Interviewer: The target is an HPF/RaiA family ribosome-associated protein from Deefgea: MRPLILTHKLSIDDTMHSYILHRLRLALDRTLSRIGAITVRLSDENGPKGGDDKSVQVKLILPGHESVIVHERGSDLRAVVDKAIHRAAQTLQRLNAKRQKITRSVASRKLLATEMQYAEEANHMLATPA

The starting design is a 74-residue minibinder: DDYYYQFEFEPPKQKRPDGDEVLVLIVDKNDKPLGWQWMPIKHARALSSDDFEFVKERTDKNGNRVWVFRYKVQ

Modelled complex:
Amino acid sequence: MRPLILTHKLSIDDTMHSYILHRLRLALDRTLSRIGAITVRLSDENGPKGGDDKSVQVKLILPGHESVIVHERGSDLRAVVDKAIHRAAQTLQRLNAKRQKITRSVASRKLLATEMQYAEEANHMLATPA
Amino acid sequence: DDYYYQFEFEPPKQKRPDGDEVLVLIVDKNDKPLGWQWMPIKHARALSSDDFEFVKERTDKNGNRVWVFRYKVQ
């Protein structure tokens, strides 16, 4: 899937564009199967005056679930992007861990002394290294 | 290949002269505008993929040729 990059009163160069895509891929690699779409909105609330009002919103659209939405502000766009992506990934990891506990509880009752292959199912949901 | 697009939240206010670019509008699943970008026609044609669905061509109130794509949720 391709993340959608949206800007307002702010232009990013190819280096920053590539950086955002790369950071998203690294941060979300193991959870991509649960993400239907990603939008990143970047703006400069002070415009040409400068200042610390760079704004970044990262939204993870999760089919069947509420979206994860993270907002960050700051003066350094790269730092704001980094923090927004990090927080979005952390939030999704917490949601996935919560769901894994429920799934493992069900799988444990079915497992009883039976099949180690259902421990693999939990591993599959957590996405082993790509 | 690595054409980097970044869509502006606000629609353009002026007509551009006809040329090798087209105005692209990205909409969400409810056809709500997400963003606008002028891009070369060859790159606009390449948007049709697993991530974007071509919806229609229209003319805006300024007379600009607009290609509308929906951002797909997978």
């Amino acid at each position: 899937m391709r993340p959608l990059i949206l800007t307002h009163k702010l232009s990013i160069d190819d280096t920053m564009h590539s950086y955002i895509l790369h950071r998203l891929r690294l941060a979300l690699d193991r959870t991509l199967s649960r993400i239907g779409a990603i939008t990143v909105r970047l703006s400069d609330e002070n415009g040409p005056k400068g200042g610390d009002d760079k704004s970044v919103q990262v939204k993870l659209i999760l089919p069947g679930h509420e979206s994860v939405i993270v907002h960050e502000r700051g003066s350094d766009l790269r730092a704001v992007v980094d923090k927004a992506i990090h927080r979005a990934a952390q939030t999704l990891q917490r949601l996935n861990a919560k769901r894994q506990k429920i799934t493992r509880s069900v799988a444990s009752r079915k497992l009883l002394a039976t099949e180690m292959q259902y421990a693999e199912e939990a591993n599959h949901m957590l996405a082993t290294p790509a | 290949d690595d054409y980097y697009y970044q869509f502006e939240f606000e629609p353009p206010k002026q007509k551009r002269p006809d040329g090798d670019e087209v105005l692209v509008l990205i909409v969400d699943k409810n056809d709500k505008p997400l963003g606008w970008q002028w891009m070369p026609i060859k790159h606009a044609r390449a948007l049709s993929s697993d991530d974007f669905e071509f919806v229609k061509e229209r003319t805006d109130k300024n007379g600009n040729r607009v290609w509308v794509f929906r951002y797909k949720v997978q």

Where do they meet?

Designer: Binder residues 4 to 10 run along the target's first strand and reach the helix carrying D14 and H17. Binder I26, L34, F52 and Y71 gather around target L4, while the binder's tail lies by target G36 and I61. All structures and binding changes here are computed, not measured in a lab. Each step mutates the incumbent, the best design so far.

Interviewer: What does F9->P + E10->P do?

Designer: It ranks lower. In the incumbent, both loop residues touch target H8, and F9 pairs its backbone with target T7. Proline has no amide hydrogen and restricts the backbone, which may spoil that pairing, though the two mutations aren't separated.

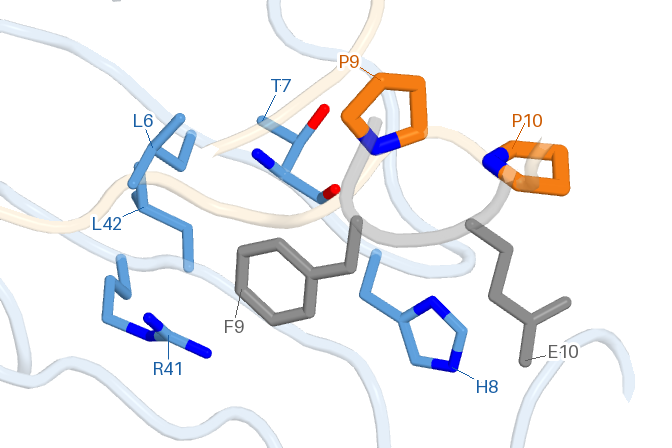
F9->P + E10->P overlaid on the earlier pose near target T7 and H8, with old side chains gray, new ones orange and target residues blue. The close-ups each come from a single predicted structure, whose polar contacts are dashed; the text follows the consensus of the predictions, so the two can differ.

Interviewer: And Q6->V?

Designer: It is predicted to bind much more weakly. Binder Q6 rests against target T7 and hydrogen-bonds to the backbone of target I12. Valine's branched, nonpolar side chain cannot make that bond and may fit poorly, but the variant has no reliable pose to check.

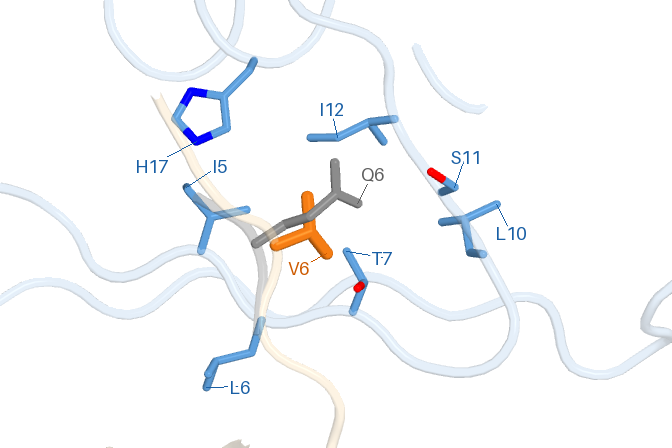
Q6->V on the earlier pose, beside target T7 and I12.

Interviewer: How does E8->T fare?

Designer: It ranks far lower. Binder E8 hydrogen-bonds to target H8, and the shorter, branched threonine may be badly shaped to find a polar partner from this loop.

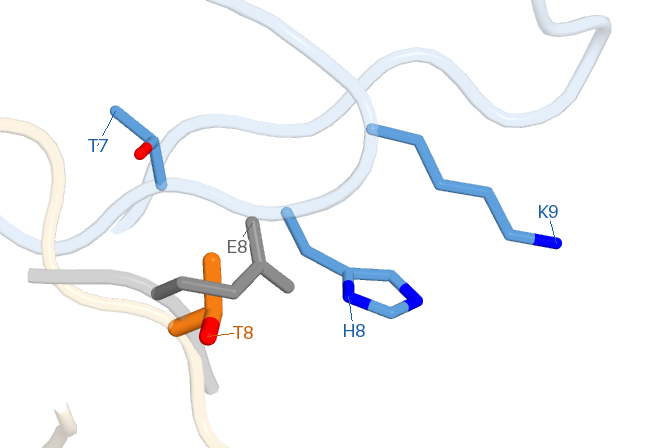
E8->T on the earlier pose, with target T7, H8 and K9.

Interviewer: What about F9->Y + D51->E?

Designer: Expect a much weaker binder. Binder F9 sits against target L6, T7, H8 and R41, while loop residue D51 bonds to the backbone of target R2. An added hydroxyl or a longer acid could each upset the fit.

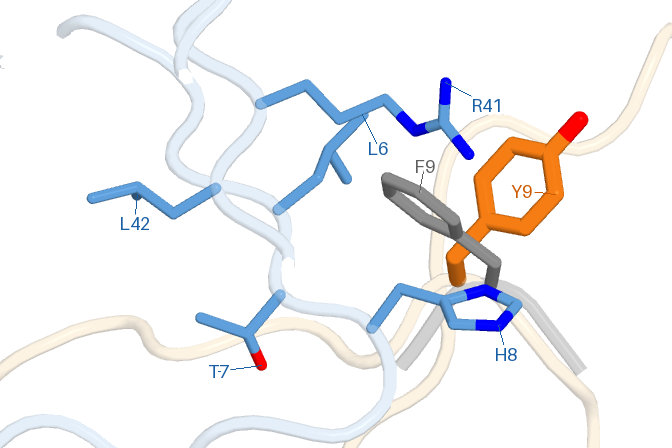
F9->Y among target L6, H8 and R41.

Interviewer: E8->T + F9->N?

Designer: The pair is predicted to destabilize the complex greatly. Asparagine gives up the ring that covers target L6, but E8->T is already very costly alone, so this says little about position 9.

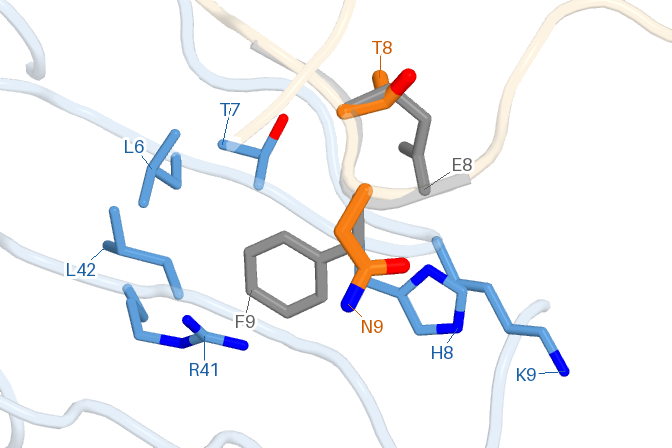
E8->T + F9->N laid over the earlier pose, near target L6, H8 and R41.

Interviewer: What happens with Y5->W?

Designer: Predicted binding is weaker. Binder Y5 leans on target R2 and hydrogen-bonds to it. Tryptophan keeps the loop position aromatic, but its extra bulk and missing hydroxyl may suit the arginine less.

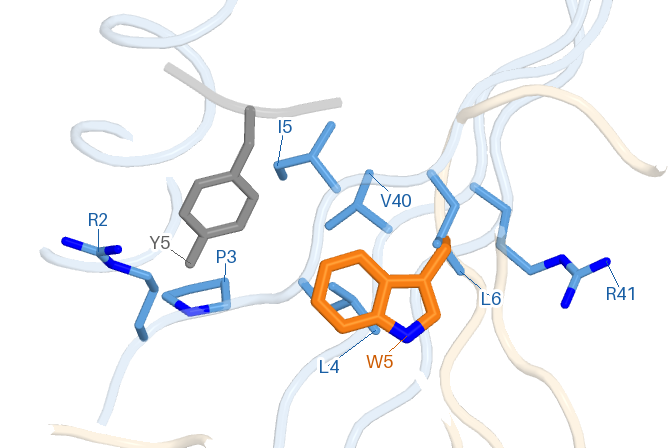
Y5->W on the earlier pose, near target R2, P3 and L4.

Interviewer: And K72->T?

Designer: It ranks far lower. Binder K72, in the tail, only grazes target G36 and A37, so its contacts don't explain the drop.

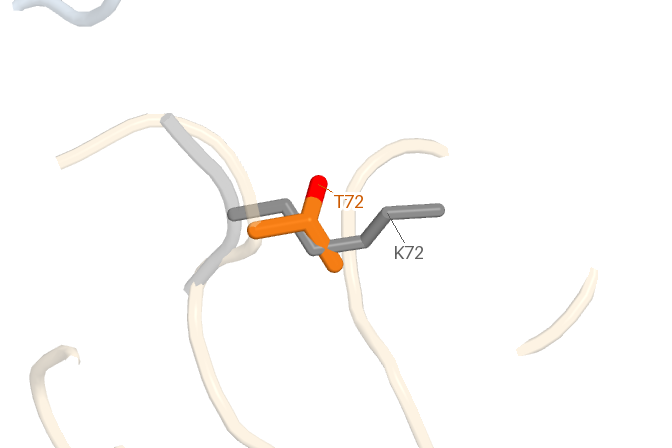
K72->T on the earlier pose, with no target residue near enough to draw.

Interviewer: Where does Q6->R + F9->P rank?

Designer: Far below the incumbent. Arginine brings length and charge where glutamine bonds to the target I12 backbone, and proline may break the pairing with target T7. Either could be responsible.

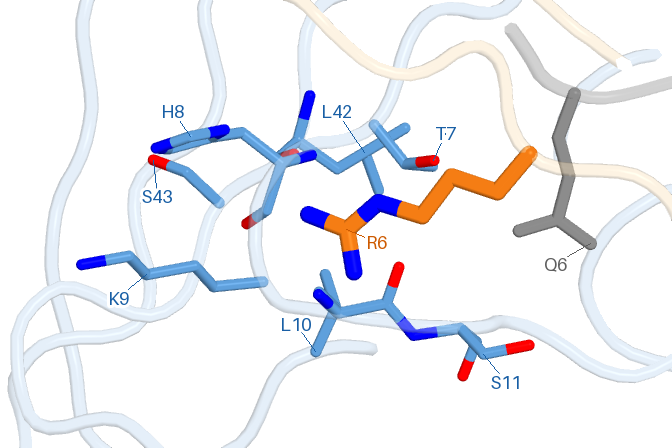
Q6->R on the earlier pose, alongside target T7, K9 and S11.

Interviewer: What of F9->S + Y71->A?

Designer: It is expected to be a much weaker binder. Y71, on the binder's fourth strand, contacts target L4 and A37 and bonds to the backbone at target R2 and I38. Shrinking both it and F9 probably strips packing from two separate patches.

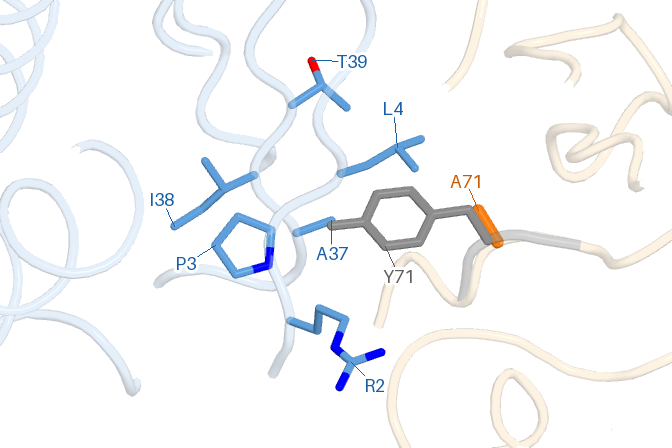
Y71->A overlaid on the earlier pose, amid target R2, L4, A37 and I38.

Interviewer: How about L34->K?

Designer: Modelled binding is far weaker. L34, on the binder's second strand, helps enclose target L4. Lysine would put a charge into that hydrophobic cluster, where shedding water is likely costly.

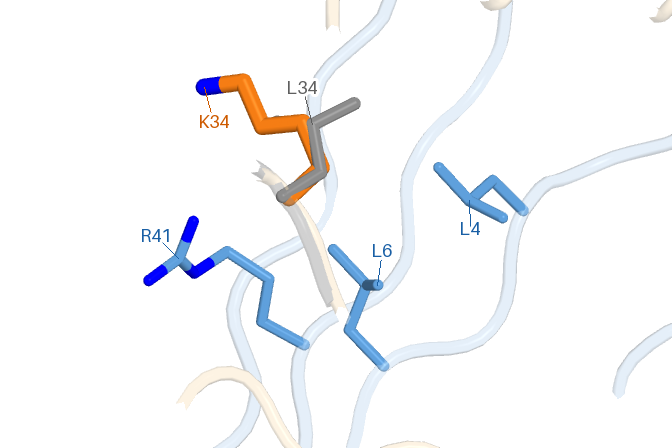
L34->K on the earlier pose, with target L4, L6 and R41.

Interviewer: And F9->L?

Designer: It is predicted to bind much more tightly and becomes the incumbent. Leucine keeps the backbone bond to target T7 and the packing against target L6, H8 and R41, losing only the packing on T7. With no added partner to explain the gain, my inference is that a smaller, nonaromatic hydrophobe settles more comfortably here.

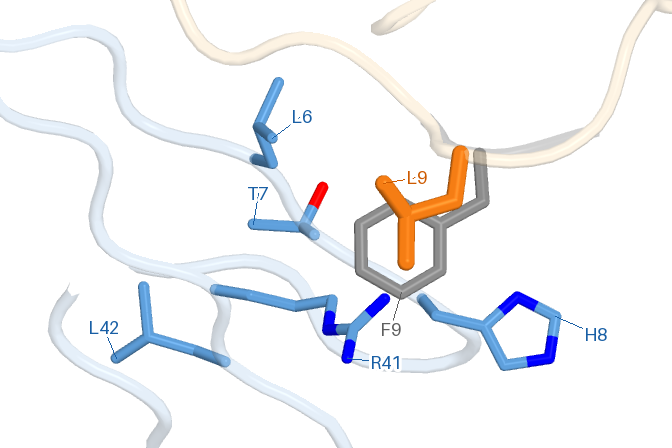
F9->L among target L6, T7, H8 and R41.

Interviewer: On that incumbent, what does L34->S do?

Designer: It ranks far lower. Serine is probably too small and polar to cover target L4 as leucine does. Together with the lysine result, that suggests binder position 34 needs a hydrophobic side chain.

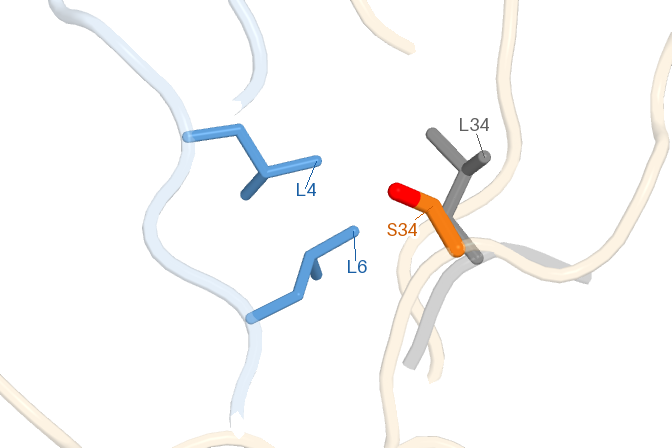
L34->S on the earlier pose, near target L4 and L6.

Interviewer: F7->L + Y71->M?

Designer: That is predicted to destabilize the complex severely. Both binder rings lie against target L4, and in this incumbent Y71 bonds to the target backbone at R2, L4 and I38. The replacements stay hydrophobic, so ring shape or the hydroxyl may matter, though I can't divide the loss between them.

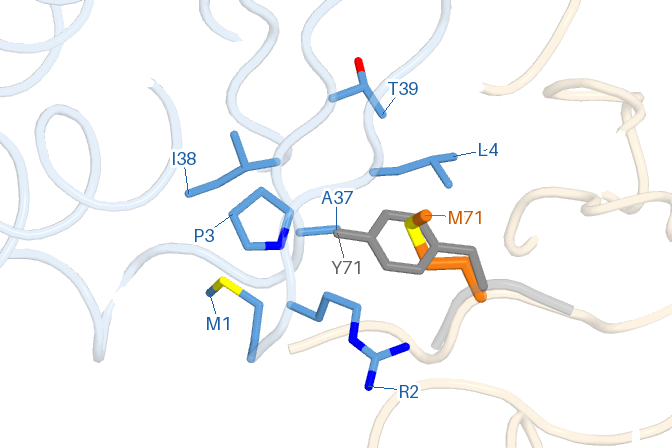
Y71->M on the earlier pose, beside target R2, L4 and I38.

Interviewer: What comes of Y4->A + I26->Q?

Designer: A much weaker binder is expected. Binder Y4 touches D14 and H17 on the target helix, and I26, on the binder's first strand, meets target L4. Alanine offers little surface, and glutamine adds polarity to the cluster; either may hurt.

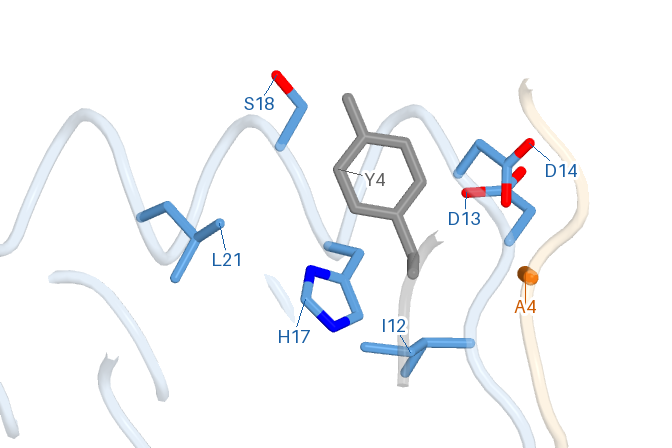
Y4->A laid over the earlier pose, near target D14, H17 and S18.

Interviewer: And Y71->P?

Designer: It ranks far lower. Proline removes the hydroxyl that bonds to the target backbone and the ring that meets target L4, A37 and T39. It may also distort the binder's own strand.

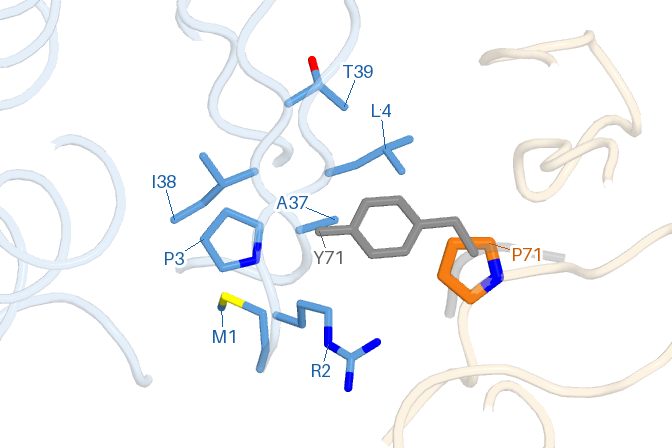
Y71->P on the earlier pose, with target L4, A37, I38 and T39.

Interviewer: How does Q6->S fare?

Designer: It ranks higher and joins F9->L in the incumbent. Glutamine's bonds to target S11 and I12 go, and serine nestles against target I5 and I12 instead. Binder E8 gains a hydrogen bond to target T7, while binder Y5 loses its packing on target R2. The old bonds thus look dispensable, and valine's problem may be its branching or lack of polarity.

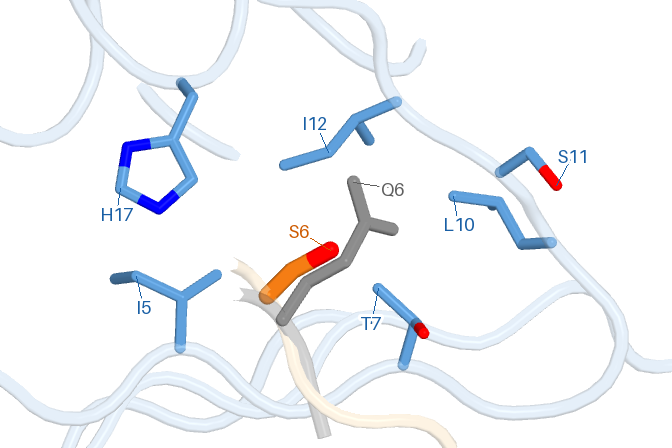
Q6->S beside target I5, T7, S11 and I12.

Interviewer: What does Y71->P do in this background?

Designer: Again, predicted binding is far weaker. Binder Y71 holds the same target contacts as before, and serine at position 6 evidently cannot make up for replacing it with proline.

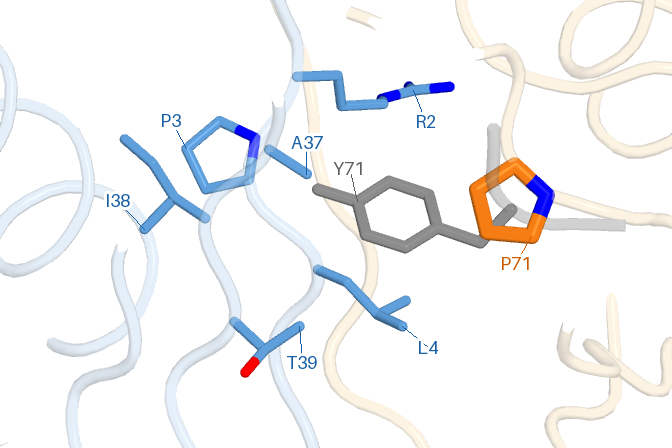
Y71->P overlaid on the earlier pose, near target R2, L4 and I38.

Interviewer: And L47->E + V73->Y?

Designer: It ranks far lower. E47, on the binder's helix, forms a salt bridge with target R2, which leucine hardly reaches. But Y73 trades valine's contacts with target G36 and I61 for A37, and the binder shifts. Binder Q74 loses its backbone bond to target G36, while binder Y4 and Y71 lose target S18 and T39, respectively. The bulky tyrosine may displace the tail, though neither mutation is isolated.

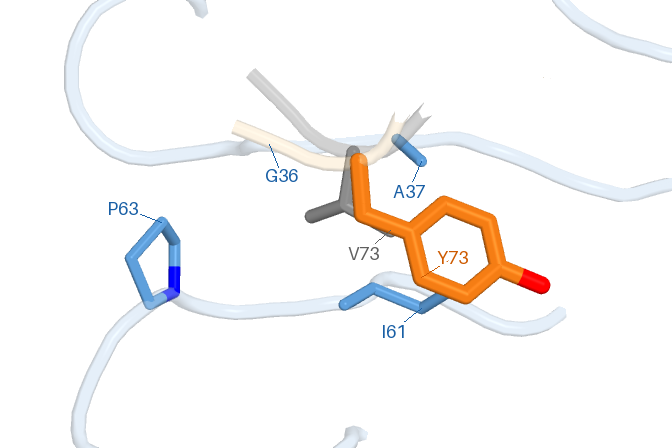
V73->Y with target G36, A37, I61 and P63.

Interviewer: What about Y4->L + E8->N?

Designer: The pair is predicted to stabilize the complex and is carried forward. Binder L4 keeps target D14 and H17 but releases S18 and L21, and binder N8 preserves the bond to target T7. Binder E10 gains a hydrogen bond to target H8, while S6 slips off target I12. The new bond may help, but neither mutation can take the credit alone.

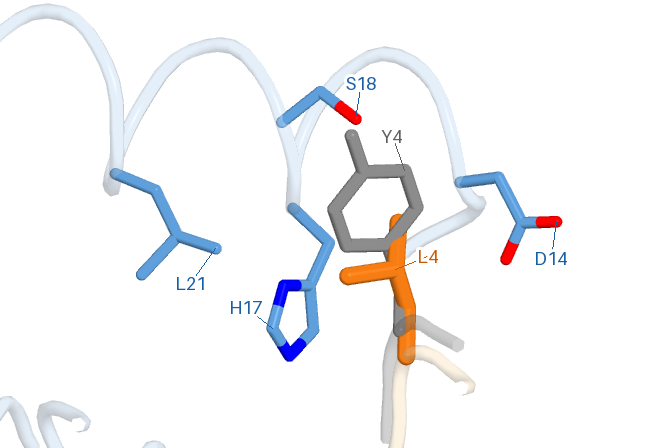
Y4->L beside target D14, H17, S18 and L21.

Interviewer: Which design ranks highest overall?

Designer: The one carrying Y4->L + Q6->S + E8->N + F9->L, predicted to bind far more tightly than the start: DDYLYSFNLEPPKQKRPDGDEVLVLIVDKNDKPLGWQWMPIKHARALSSDDFEFVKERTDKNGNRVWVFRYKVQ

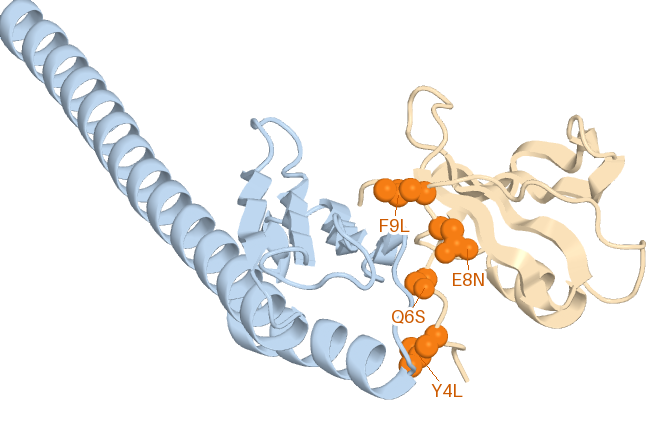
The whole final complex, target pale blue and binder pale orange, with side chains that differ from the start as orange spheres.

Interviewer: So what does this target want from a binder?

Designer: The predictions favor an extended segment whose positions 7 and 9 pair with the target backbone at I5 and T7. Leucine at 9 gives the largest gain, and a small polar serine at 6 also helps. Leucine at 4, facing the target helix, and a hydrogen-bonding asparagine at 8 are favored together.

They also favor a hydrophobic enclosure for target L4, built from binder F7, I26, L34, F52 and Y71, with the tyrosine bonding to the target backbone. Single mutations support L34 and Y71; the others rest on paired mutations or contacts alone. The best design also keeps Y5, D51 and a tail with K72, a compact V73 and Q74 paired to target G36.

The predictions argue against proline in the pairing segment or at 71, valine at 6, threonine at 8 or 72, tryptophan at 5, and polar replacements in the enclosure. A new salt bridge does not appear to repay a shift that loosens the tail.